User: The target is a bacterial acyl carrier protein family protein: MDDVRARLEQCFLAVFPDLTPAEIPDASPATVEAWDSLANATLVSVIEEEFGVELPMEELAELASFSLLLDHLQSEPNVR

The starting antibody Fv, numbered sequentially along each chain, is: VH: QITLKESGPTLVKPTQTLTLTCTFSGFSLSTSVEWGSWIRQPPGKALEWLASIFRRDDKLYNPSLKSRLTVTKDTSKNQVVLTMTNMDPVDTATYYCARHRIMKGLYWGQGTLVTVSS VL: DIQMTQSPSSLSTSVGDRVTITCRASQDIYSFLAWYQQKPGKAPKLLIYDASTLESGVASRFSGSGSGTDFTFTISSLQPEDVATYFCQQALALRFTFGQGTKLEIK

The two are predicted to dock like this:
């Protein structure tokens, strides 16, 4: 639980190093100016590498925020 | 045991295109959680990151060199390839490929010296 | 991009001395800093990651400390084989950047 959250925060910091940890829980494309299509693709790659999972392409539009990604990862049985 | 080895020409003439290949051993680019990067070091000077390529084939480039760089990977050959156009004598450097896990350190290949001279 | 400022640029000291090298980041990088040793003609070798964690097989005389923007690398008792250039790397951002390096010499 806390391990998954902390690891996802690290993924966000790697892609968006100007975010503070306090800003990450509410992070979305609407709140993070740097979250363009390239950054989104990079964030997906980083998350998949860190957690050892594959994020479904058709679900990525519905996982467009820290909180939604966290909920998905916490419910995923194959997370490392 | 993961190892990286750079290969390609050691001498290139000005204006030519450089192509370098990094071959990974003991590690699969198709299943790895790590990515490939290229870094160079001019003789006696600081290290400069050039480009990185990630699992889903997304790429990042050093903004000052982006127009001259292309990085690709061939997972079937376990290779990452760097192409750098319009070479100039100031591009003379040792070129390294590297890998790392996020927020850890880099693990480097042995490097290959590329000299650009007429 | 995150700028890394390293000091000193060179250092000459005696076997057995304590060596201290510093790195400063232009913004908070938390603990995501690595230190490397590079001998002439060789690839950089990772010594320390996460600011203070020794890489496997690295001698205990090497240590790192710091967090946020200010980081320190220490050799507790300099040995002849430690002659090299040492540099830091911020490992937070994917566009990683390096310190300029510190050339360490004996005498």
């Amino acid at each position: 639980m806390d391990d998954v959250r902390a690891r996802l925060e690290q993924c966000f910091l790697a892609v968006f190093p100007d975010l503070t940890p306090a800003e990450i829980p509410d992070a979305s494309p609407a709140t993070v100016e740097a979250w363009d299509s390239l950054a989104n693709a990079t964030l997906v790659s980083v998350i998949e590498e860190e957690f050892g999972v594959e994020l479904p392409m058709e679900e990525l539009a519905e996982l467009a925020s820290f909180s939604l990604l966290l909920d998905h990862l916490q419910s995923e049985p194959n997370v490392r | 045991q993961i190892t990286l080895k750079e290969s390609g020409p050691t001498l290139v003439k000005p204006t030519q295109t450089l192509t370098l290949t990094c071959t990974f051993s003991g590690f699969s680019l198709s299943t790895s959680v790590e990515w490939g990067s290229w870094i160079r070091q001019p003789p006696g000077k600081a290290l400069e990151w050039l480009a990185s390529i990630f699992r889903r084939d997304d790429k990042l480039y050093n903004p000052s060199l982006k127009s001259r760089l292309t990085v690709t990977k061939d997972t079937s050959k376990n290779q990452v390839v760097l192409t750098m156009t319009n070479m100039d004598p100031v591009d003379t450097a040792t070129y390294y490929c590297a890998r790392h896990r996020i927020m850890k350190g880099l693990y480097w290949g042995q490097g290959t010296l590329v000299t650009v001279s007429s | 991009d995150i700028q890394m400022t390293q000091s000193p640029s060179s250092l000459s000291t005696s076997v057995g001395d304590r060596v201290t090298i510093t790195c400063r980041a232009s913004q908070d990088i938390y603990s995501f800093l690595a230190w490397y040793q590079q001998k002439p003609g060789k690839a950089p070798k990772l010594l320390i990651y996460d600011a203070s964690t020794l890489e496997s097989g690295v001698a205990s005389r090497f240590s790192g400390s710091g967090s946020g923007t200010d980081f320190t690398f220490t050799i507790s008792s300099l040995q002849p084989e430690d002659v090299a250039t040492y540099f830091c790397q911020q490992a937070l951002a994917l566009r990683f950047t390096f310190g300029q390096g510190t050339k360490l010499e004996i005498k």

Advisor: Nothing here is measured; all structures and effects on binding are a model's predictions.

User: How does changing heavy-chain I to M at position 102 and light-chain Q to Y at position 27 affect target engagement?

Advisor: Engagement is predicted to be weaker, so the starting design remains the incumbent. Heavy-chain I102 rests against target V46, and light-chain Q27 hydrogen-bonds to the backbone of target P17. The mutant cannot be placed reliably, leaving its contacts unknown.

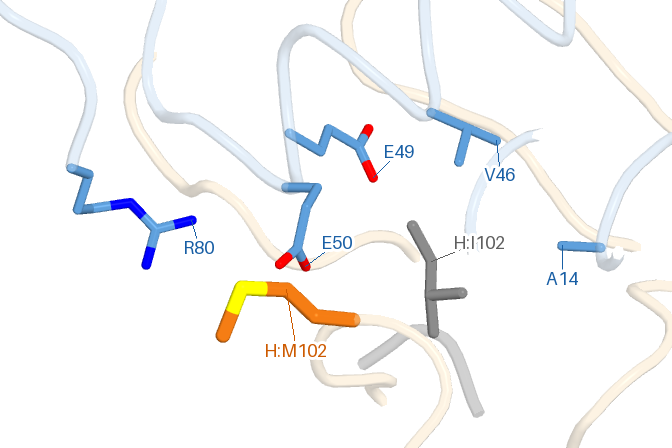
Heavy-chain I to M at position 102 near target V46 and E49, with the old side chain gray, the new one orange and target residues blue. The close-ups each come from a single predicted structure, whose polar contacts are dashed; the description keeps to bonds found in a majority of the models.

User: Does heavy-chain I to V at position 102, with light-chain L to F at position 92, enhance binding?

Advisor: No, predicted binding falls sharply. Heavy-chain I102 and light-chain L92 cover target V46 and L13, respectively. Shrinking one and enlarging the other may spoil that hydrophobic fit, but the mutant's placement is uncertain.

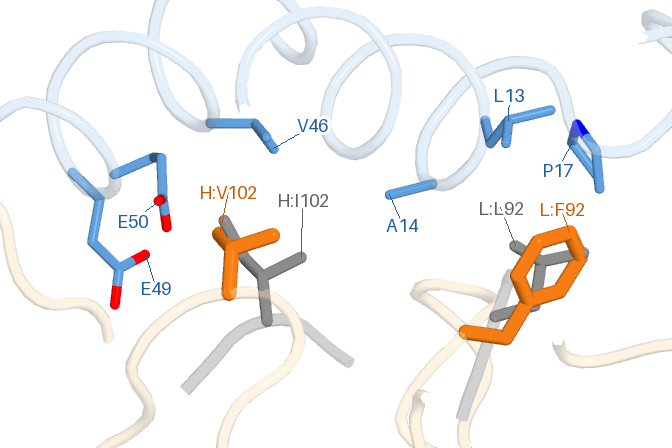
Heavy-chain I to V at position 102 and light-chain L to F at position 92, near target V46 and L13.

User: Do heavy-chain L to S at position 60 and light-chain Y to R at position 30 leave affinity intact?

Advisor: No, predicted affinity drops. Heavy-chain L60 only grazes target T42, while light-chain Y30 lies against target L13 and P21. Arginine may suit that nonpolar patch poorly, though no dependable structure supports this.

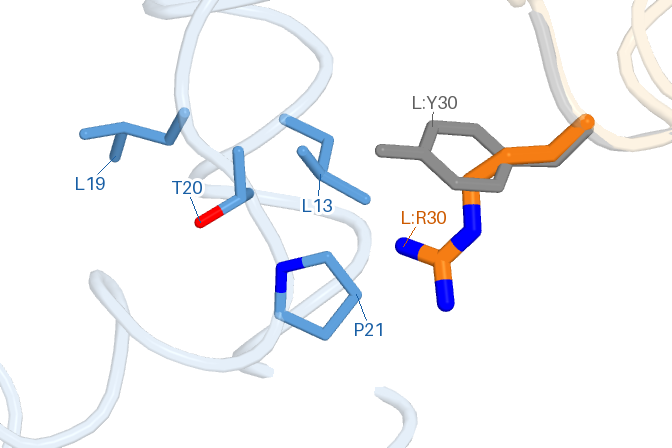
Light-chain Y to R at position 30, near target L13 and P21.

User: With heavy-chain F to N at position 54 and R to K at position 55, is binding tighter or looser than the incumbent's?

Advisor: Much looser, the model predicts. Heavy-chain F54 lies on target helix residues T42 and S45, and heavy-chain R55 forms a salt bridge with target E48. Lysine keeps the charge, whereas asparagine gives up the ring; where either settles is unclear.

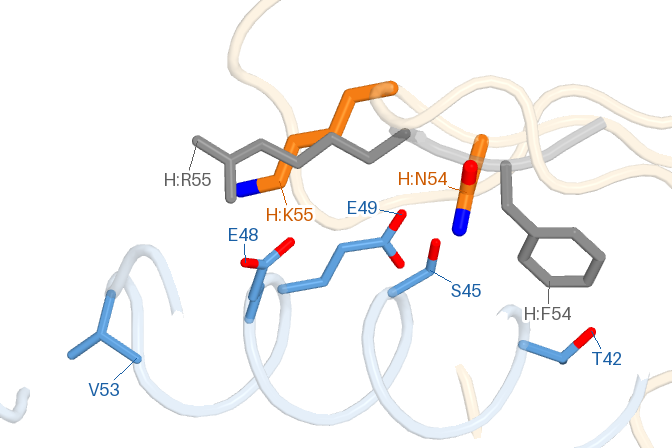
Heavy-chain F to N at position 54 and R to K at position 55, overlaid on the incumbent's pose near target T42, S45 and E48.

User: Would heavy-chain W to P at position 35 and D to P at position 58 be expected to raise or lower binding?

Advisor: They are predicted to raise it greatly, and this mutant becomes the incumbent. Heavy-chain position 35 only brushes target E49 either way. Heavy-chain D58 touches target A41 and hydrogen-bonds to target T42 and S45; proline gives up those bonds and nestles against A41 and T42. Elsewhere, light-chain L94 gains target V15, while heavy-chain E34 approaches the like-charged target E49. A compact, neutral ring may suit this acidic target better than aspartate, but neither change is tested alone.

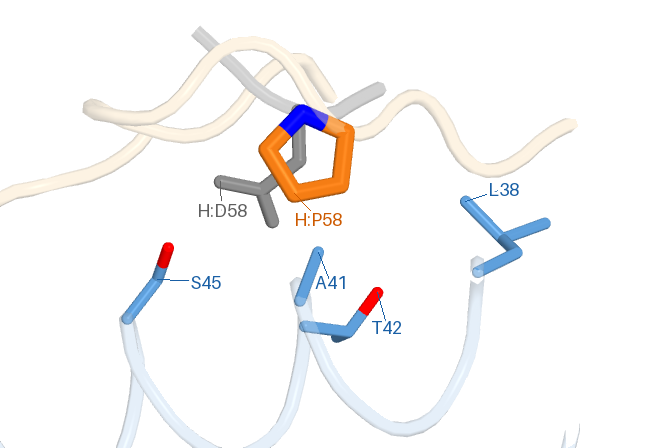
Heavy-chain D to P at position 58, near target A41, T42 and S45.

User: After heavy-chain P to Q at position 35, does the antibody bind more or less avidly?

Advisor: Apparently neither; predicted binding is about the same, so proline stays. Both residues merely skim target E49. Light-chain Y30 gains target P21, and heavy-chain E34 no longer crowds target E49, without evident benefit. Proline itself seems unnecessary here.

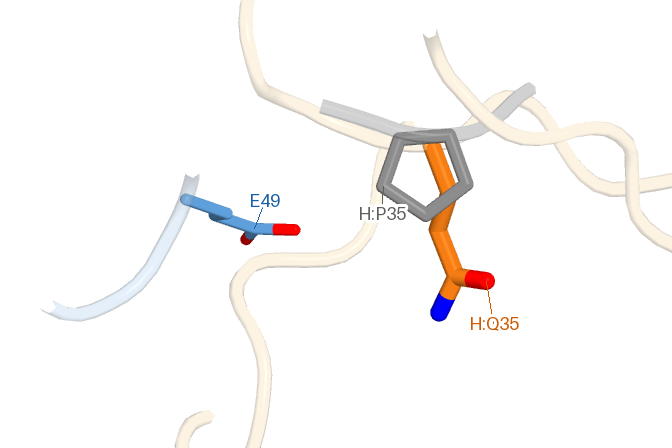
Heavy-chain P to Q at position 35, near target E49.

User: Predict the consequence for engagement of heavy-chain F to N at position 54 with light-chain A to I at position 93.

Advisor: Far weaker engagement is expected. Heavy-chain F54 covers target T42 and S45, and light-chain A93 meets target P17. No reliable arrangement emerges for the mutant. Both mutants with heavy-chain N54 fare badly, although each carries a second change.

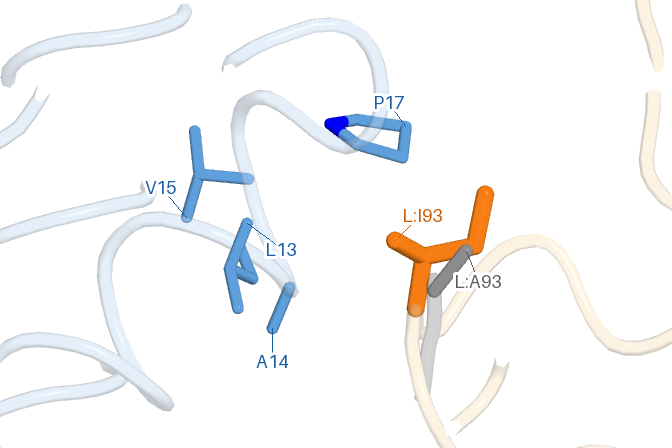
Light-chain A to I at position 93, overlaid on the incumbent's pose near target A14 and P17.

User: Does heavy-chain P to H at position 58 enhance binding?

Advisor: No, it greatly reduces predicted binding. Proline fits against target A41 and T42, whereas the histidine mutant has no trustworthy placement. The site may need proline's compact shape or its restraint on the loop backbone.

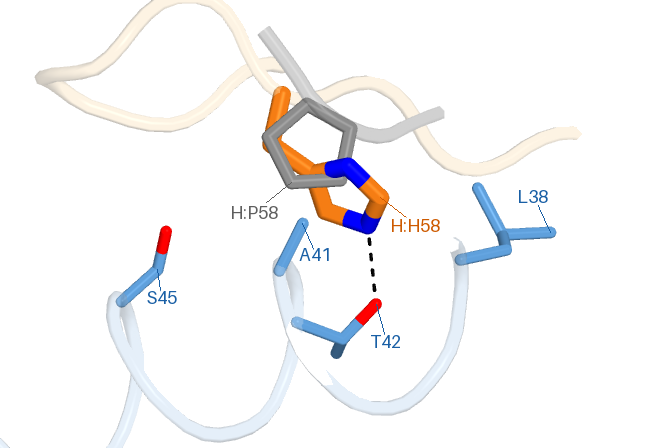
Heavy-chain P to H at position 58, near target A41 and T42.

User: Does heavy-chain M to F at position 103 leave affinity intact?

Advisor: No, predicted affinity actually increases, making this the incumbent. Methionine touches target Q10 and E50; phenylalanine keeps both and adds target C11 and A14. Its broad, rigid ring plausibly fills the space among these helical residues more completely.

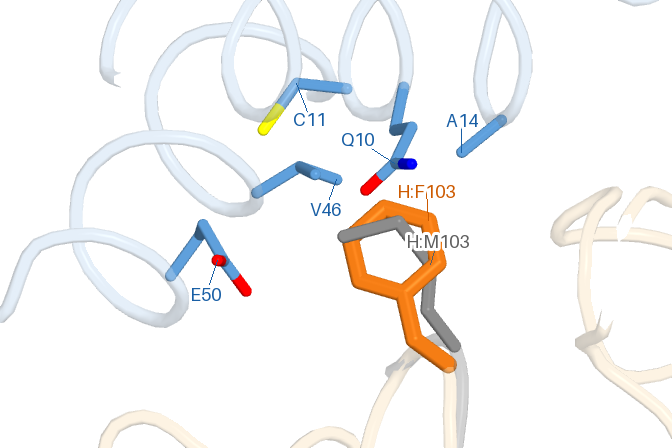
Heavy-chain M to F at position 103, near target Q10, C11, A14 and E50.

User: Does heavy-chain F to G at position 54 make binding tighter or looser?

Advisor: Far looser, by prediction. Glycine has no side chain to replace the ring on target T42 and S45, and light-chain L94 also loses target V15. This single change suggests the ring is an anchor, consistent with both asparagine mutants.

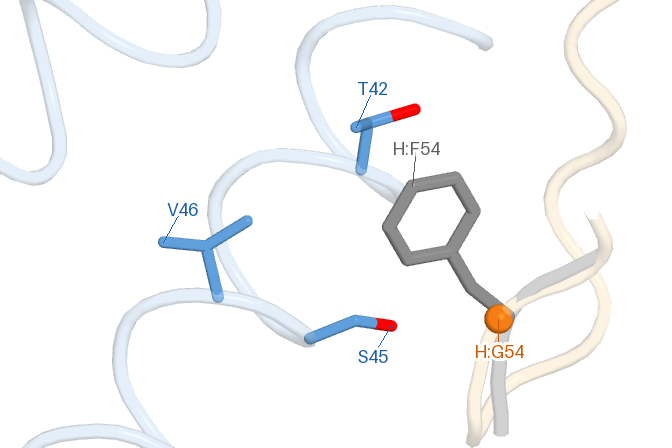
Heavy-chain F to G at position 54, near target T42, S45 and V46.

User: Relative to the incumbent, would heavy-chain R to Y at position 55 and L to S at position 60 be expected to raise or lower binding?

Advisor: Lower it, the model predicts. Heavy-chain R55 now forms a salt bridge with target E54, whereas neutral tyrosine only grazes target S45 and E48. Serine loses leucine's light touch on target L38 and T42, and light-chain L94 loses target V15. The missing charge pair may contribute.

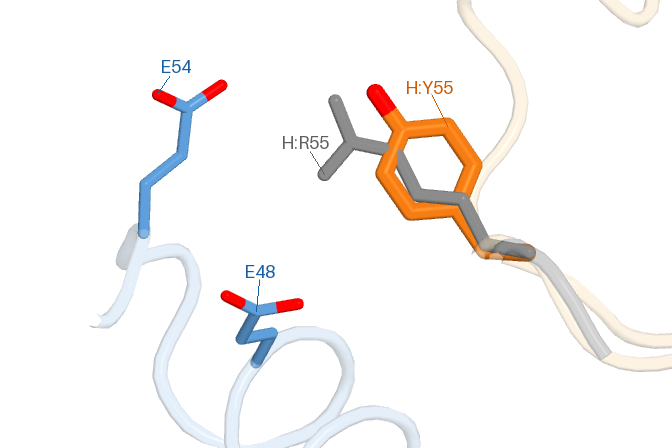
Heavy-chain R to Y at position 55, near target E48 and E54.

User: After heavy-chain R to K at position 56 and light-chain A to I at position 93, is binding more or less avid?

Advisor: Much less avid, as modelled. Lysine keeps the salt bridge to target E48 but loses arginine's contact with target V44 and its hydrogen bond to the target L55 backbone. Isoleucine touches target A14 as well as P17, yet light-chain Q27 loses its bond to that proline's backbone. Retained charge and added bulk apparently cannot compensate.

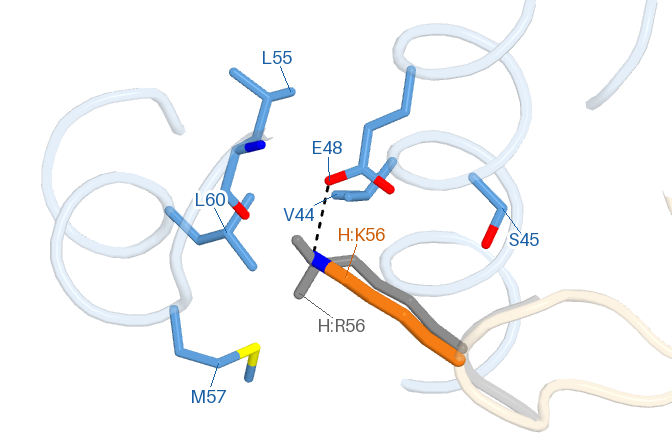
Heavy-chain R to K at position 56, near target V44, E48 and L55.

User: What happens to engagement with heavy-chain F to R at position 103 and light-chain Y to G at position 30?

Advisor: It is predicted to be far weaker. Arginine keeps target Q10 and forms a salt bridge with target E50, but loses target C11 and A14 and sits near the positive target R7. Glycine gives up tyrosine's contact with target L13. Repulsion and lost packing may both matter.

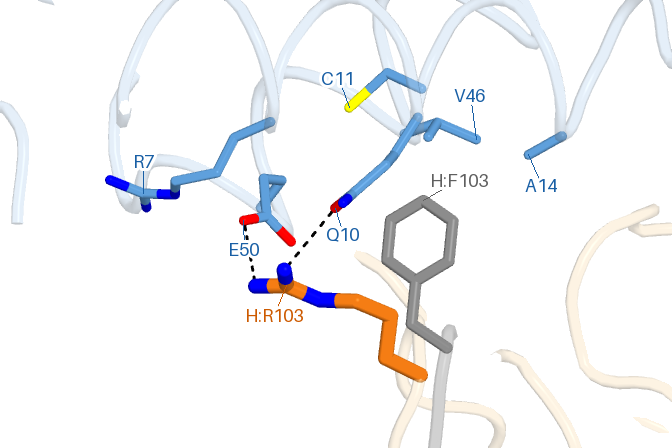
Heavy-chain F to R at position 103, near target R7, Q10 and E50.

User: Do heavy-chain V to H at position 33 and E to G at position 34 enhance binding?

Advisor: No, predicted binding is essentially unaltered, and the incumbent stays. Histidine leans on target E49 as valine does. Glycine's backbone hydrogen-bonds to E49, which glutamate only brushed, but heavy-chain I102 loses its own backbone bond there, perhaps an even trade.

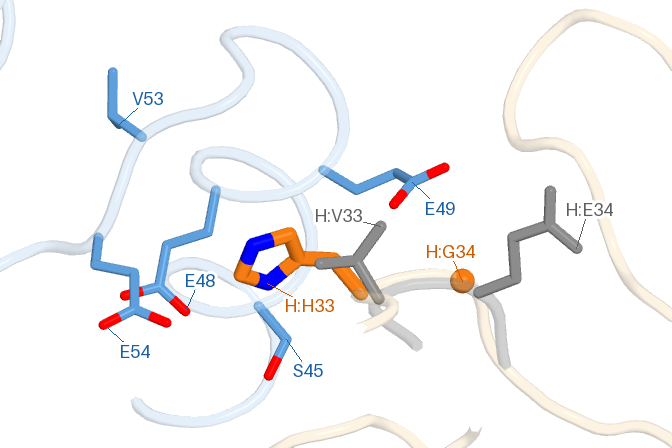
Heavy-chain V to H at position 33 and E to G at position 34, near target E48 and E49.

User: Does heavy-chain P to Y at position 58 preserve affinity?

Advisor: No, computed affinity drops. Tyrosine keeps target A41 but loses target T42. Heavy-chain I102 also loses its backbone bond to target E49, and light-chain L94 loses target V15, suggesting that the large ring shifts the wider interface.

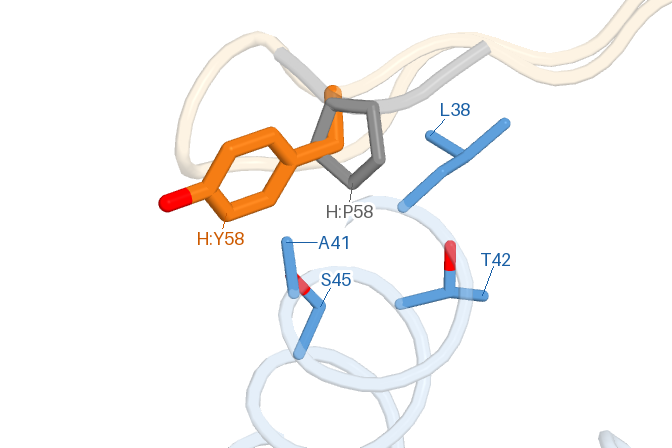
Heavy-chain P to Y at position 58, near target A41 and T42.

User: With heavy-chain R to N at position 101 and light-chain Q to V at position 27, is binding tighter or looser?

Advisor: It is expected to be much looser. Heavy-chain R101 skims target E49 and light-chain Q27 bonds to the target P17 backbone; neither replacement holds a lasting contact. Heavy-chain I102 loses target E49 and heavy-chain F103 loses target A14, so their loop may shift. Heavy-chain R56 gains a backbone hydrogen bond with target S45, and light-chain Y30 gains target P21, apparently too little to compensate.

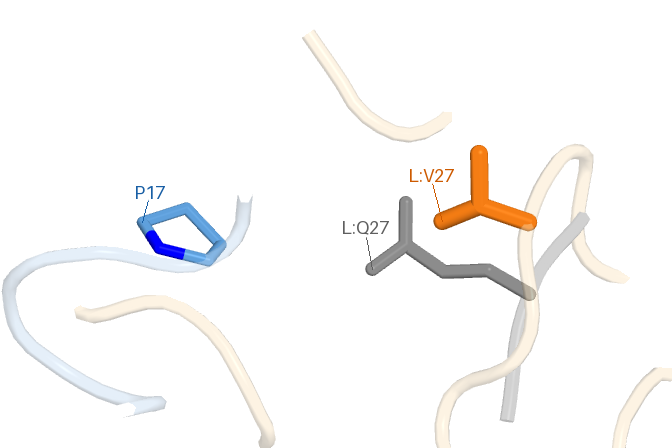
Light-chain Q to V at position 27, near target P17.

User: Which design is best overall, and what does this target want?

Advisor: The best carries heavy-chain W to P at position 35, D to P at position 58 and M to F at position 103. It has a confidently modelled interface and far better predicted binding than the start.

Its sequence is: VH: QITLKESGPTLVKPTQTLTLTCTFSGFSLSTSVEPGSWIRQPPGKALEWLASIFRRDPKLYNPSLKSRLTVTKDTSKNQVVLTMTNMDPVDTATYYCARHRIFKGLYWGQGTLVTVSS VL: DIQMTQSPSSLSTSVGDRVTITCRASQDIYSFLAWYQQKPGKAPKLLIYDASTLESGVASRFSGSGSGTDFTFTISSLQPEDVATYFCQQALALRFTFGQGTKLEIK

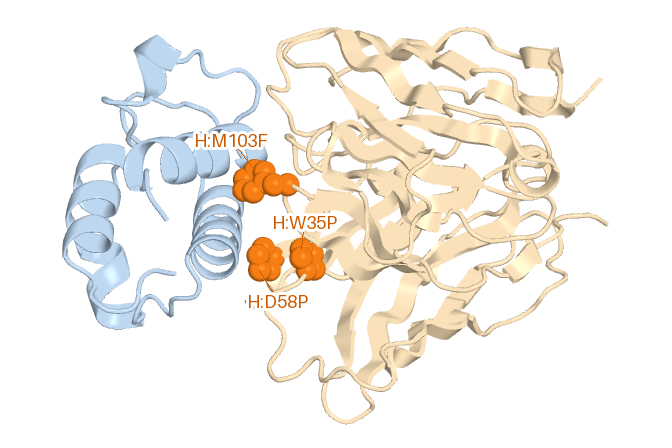
The final complex, with the target pale blue, the antibody pale orange and side chains that differ from the start as orange spheres.

The predictions favor close packing on the target's helices, bordered by positive charge. Single changes support heavy-chain F54 over target T42 and S45, compact heavy-chain P58 against target A41 and T42, and aromatic heavy-chain F103 reaching target C11 and A14.

Paired changes suggest, less firmly, keeping heavy-chain R55 and R56 by target E54 and E48, and hydrophobic heavy-chain I102 on target V46. They also favor light-chain Y30 and L92 on target L13, with small light-chain A93 and hydrogen-bonding Q27 beside target P17. Heavy-chain positions 33 to 35 appear more tolerant.

The predictions discourage removing the ring at heavy-chain position 54 or adding bulk at 58 and, more tentatively, placing positive charge near target R7.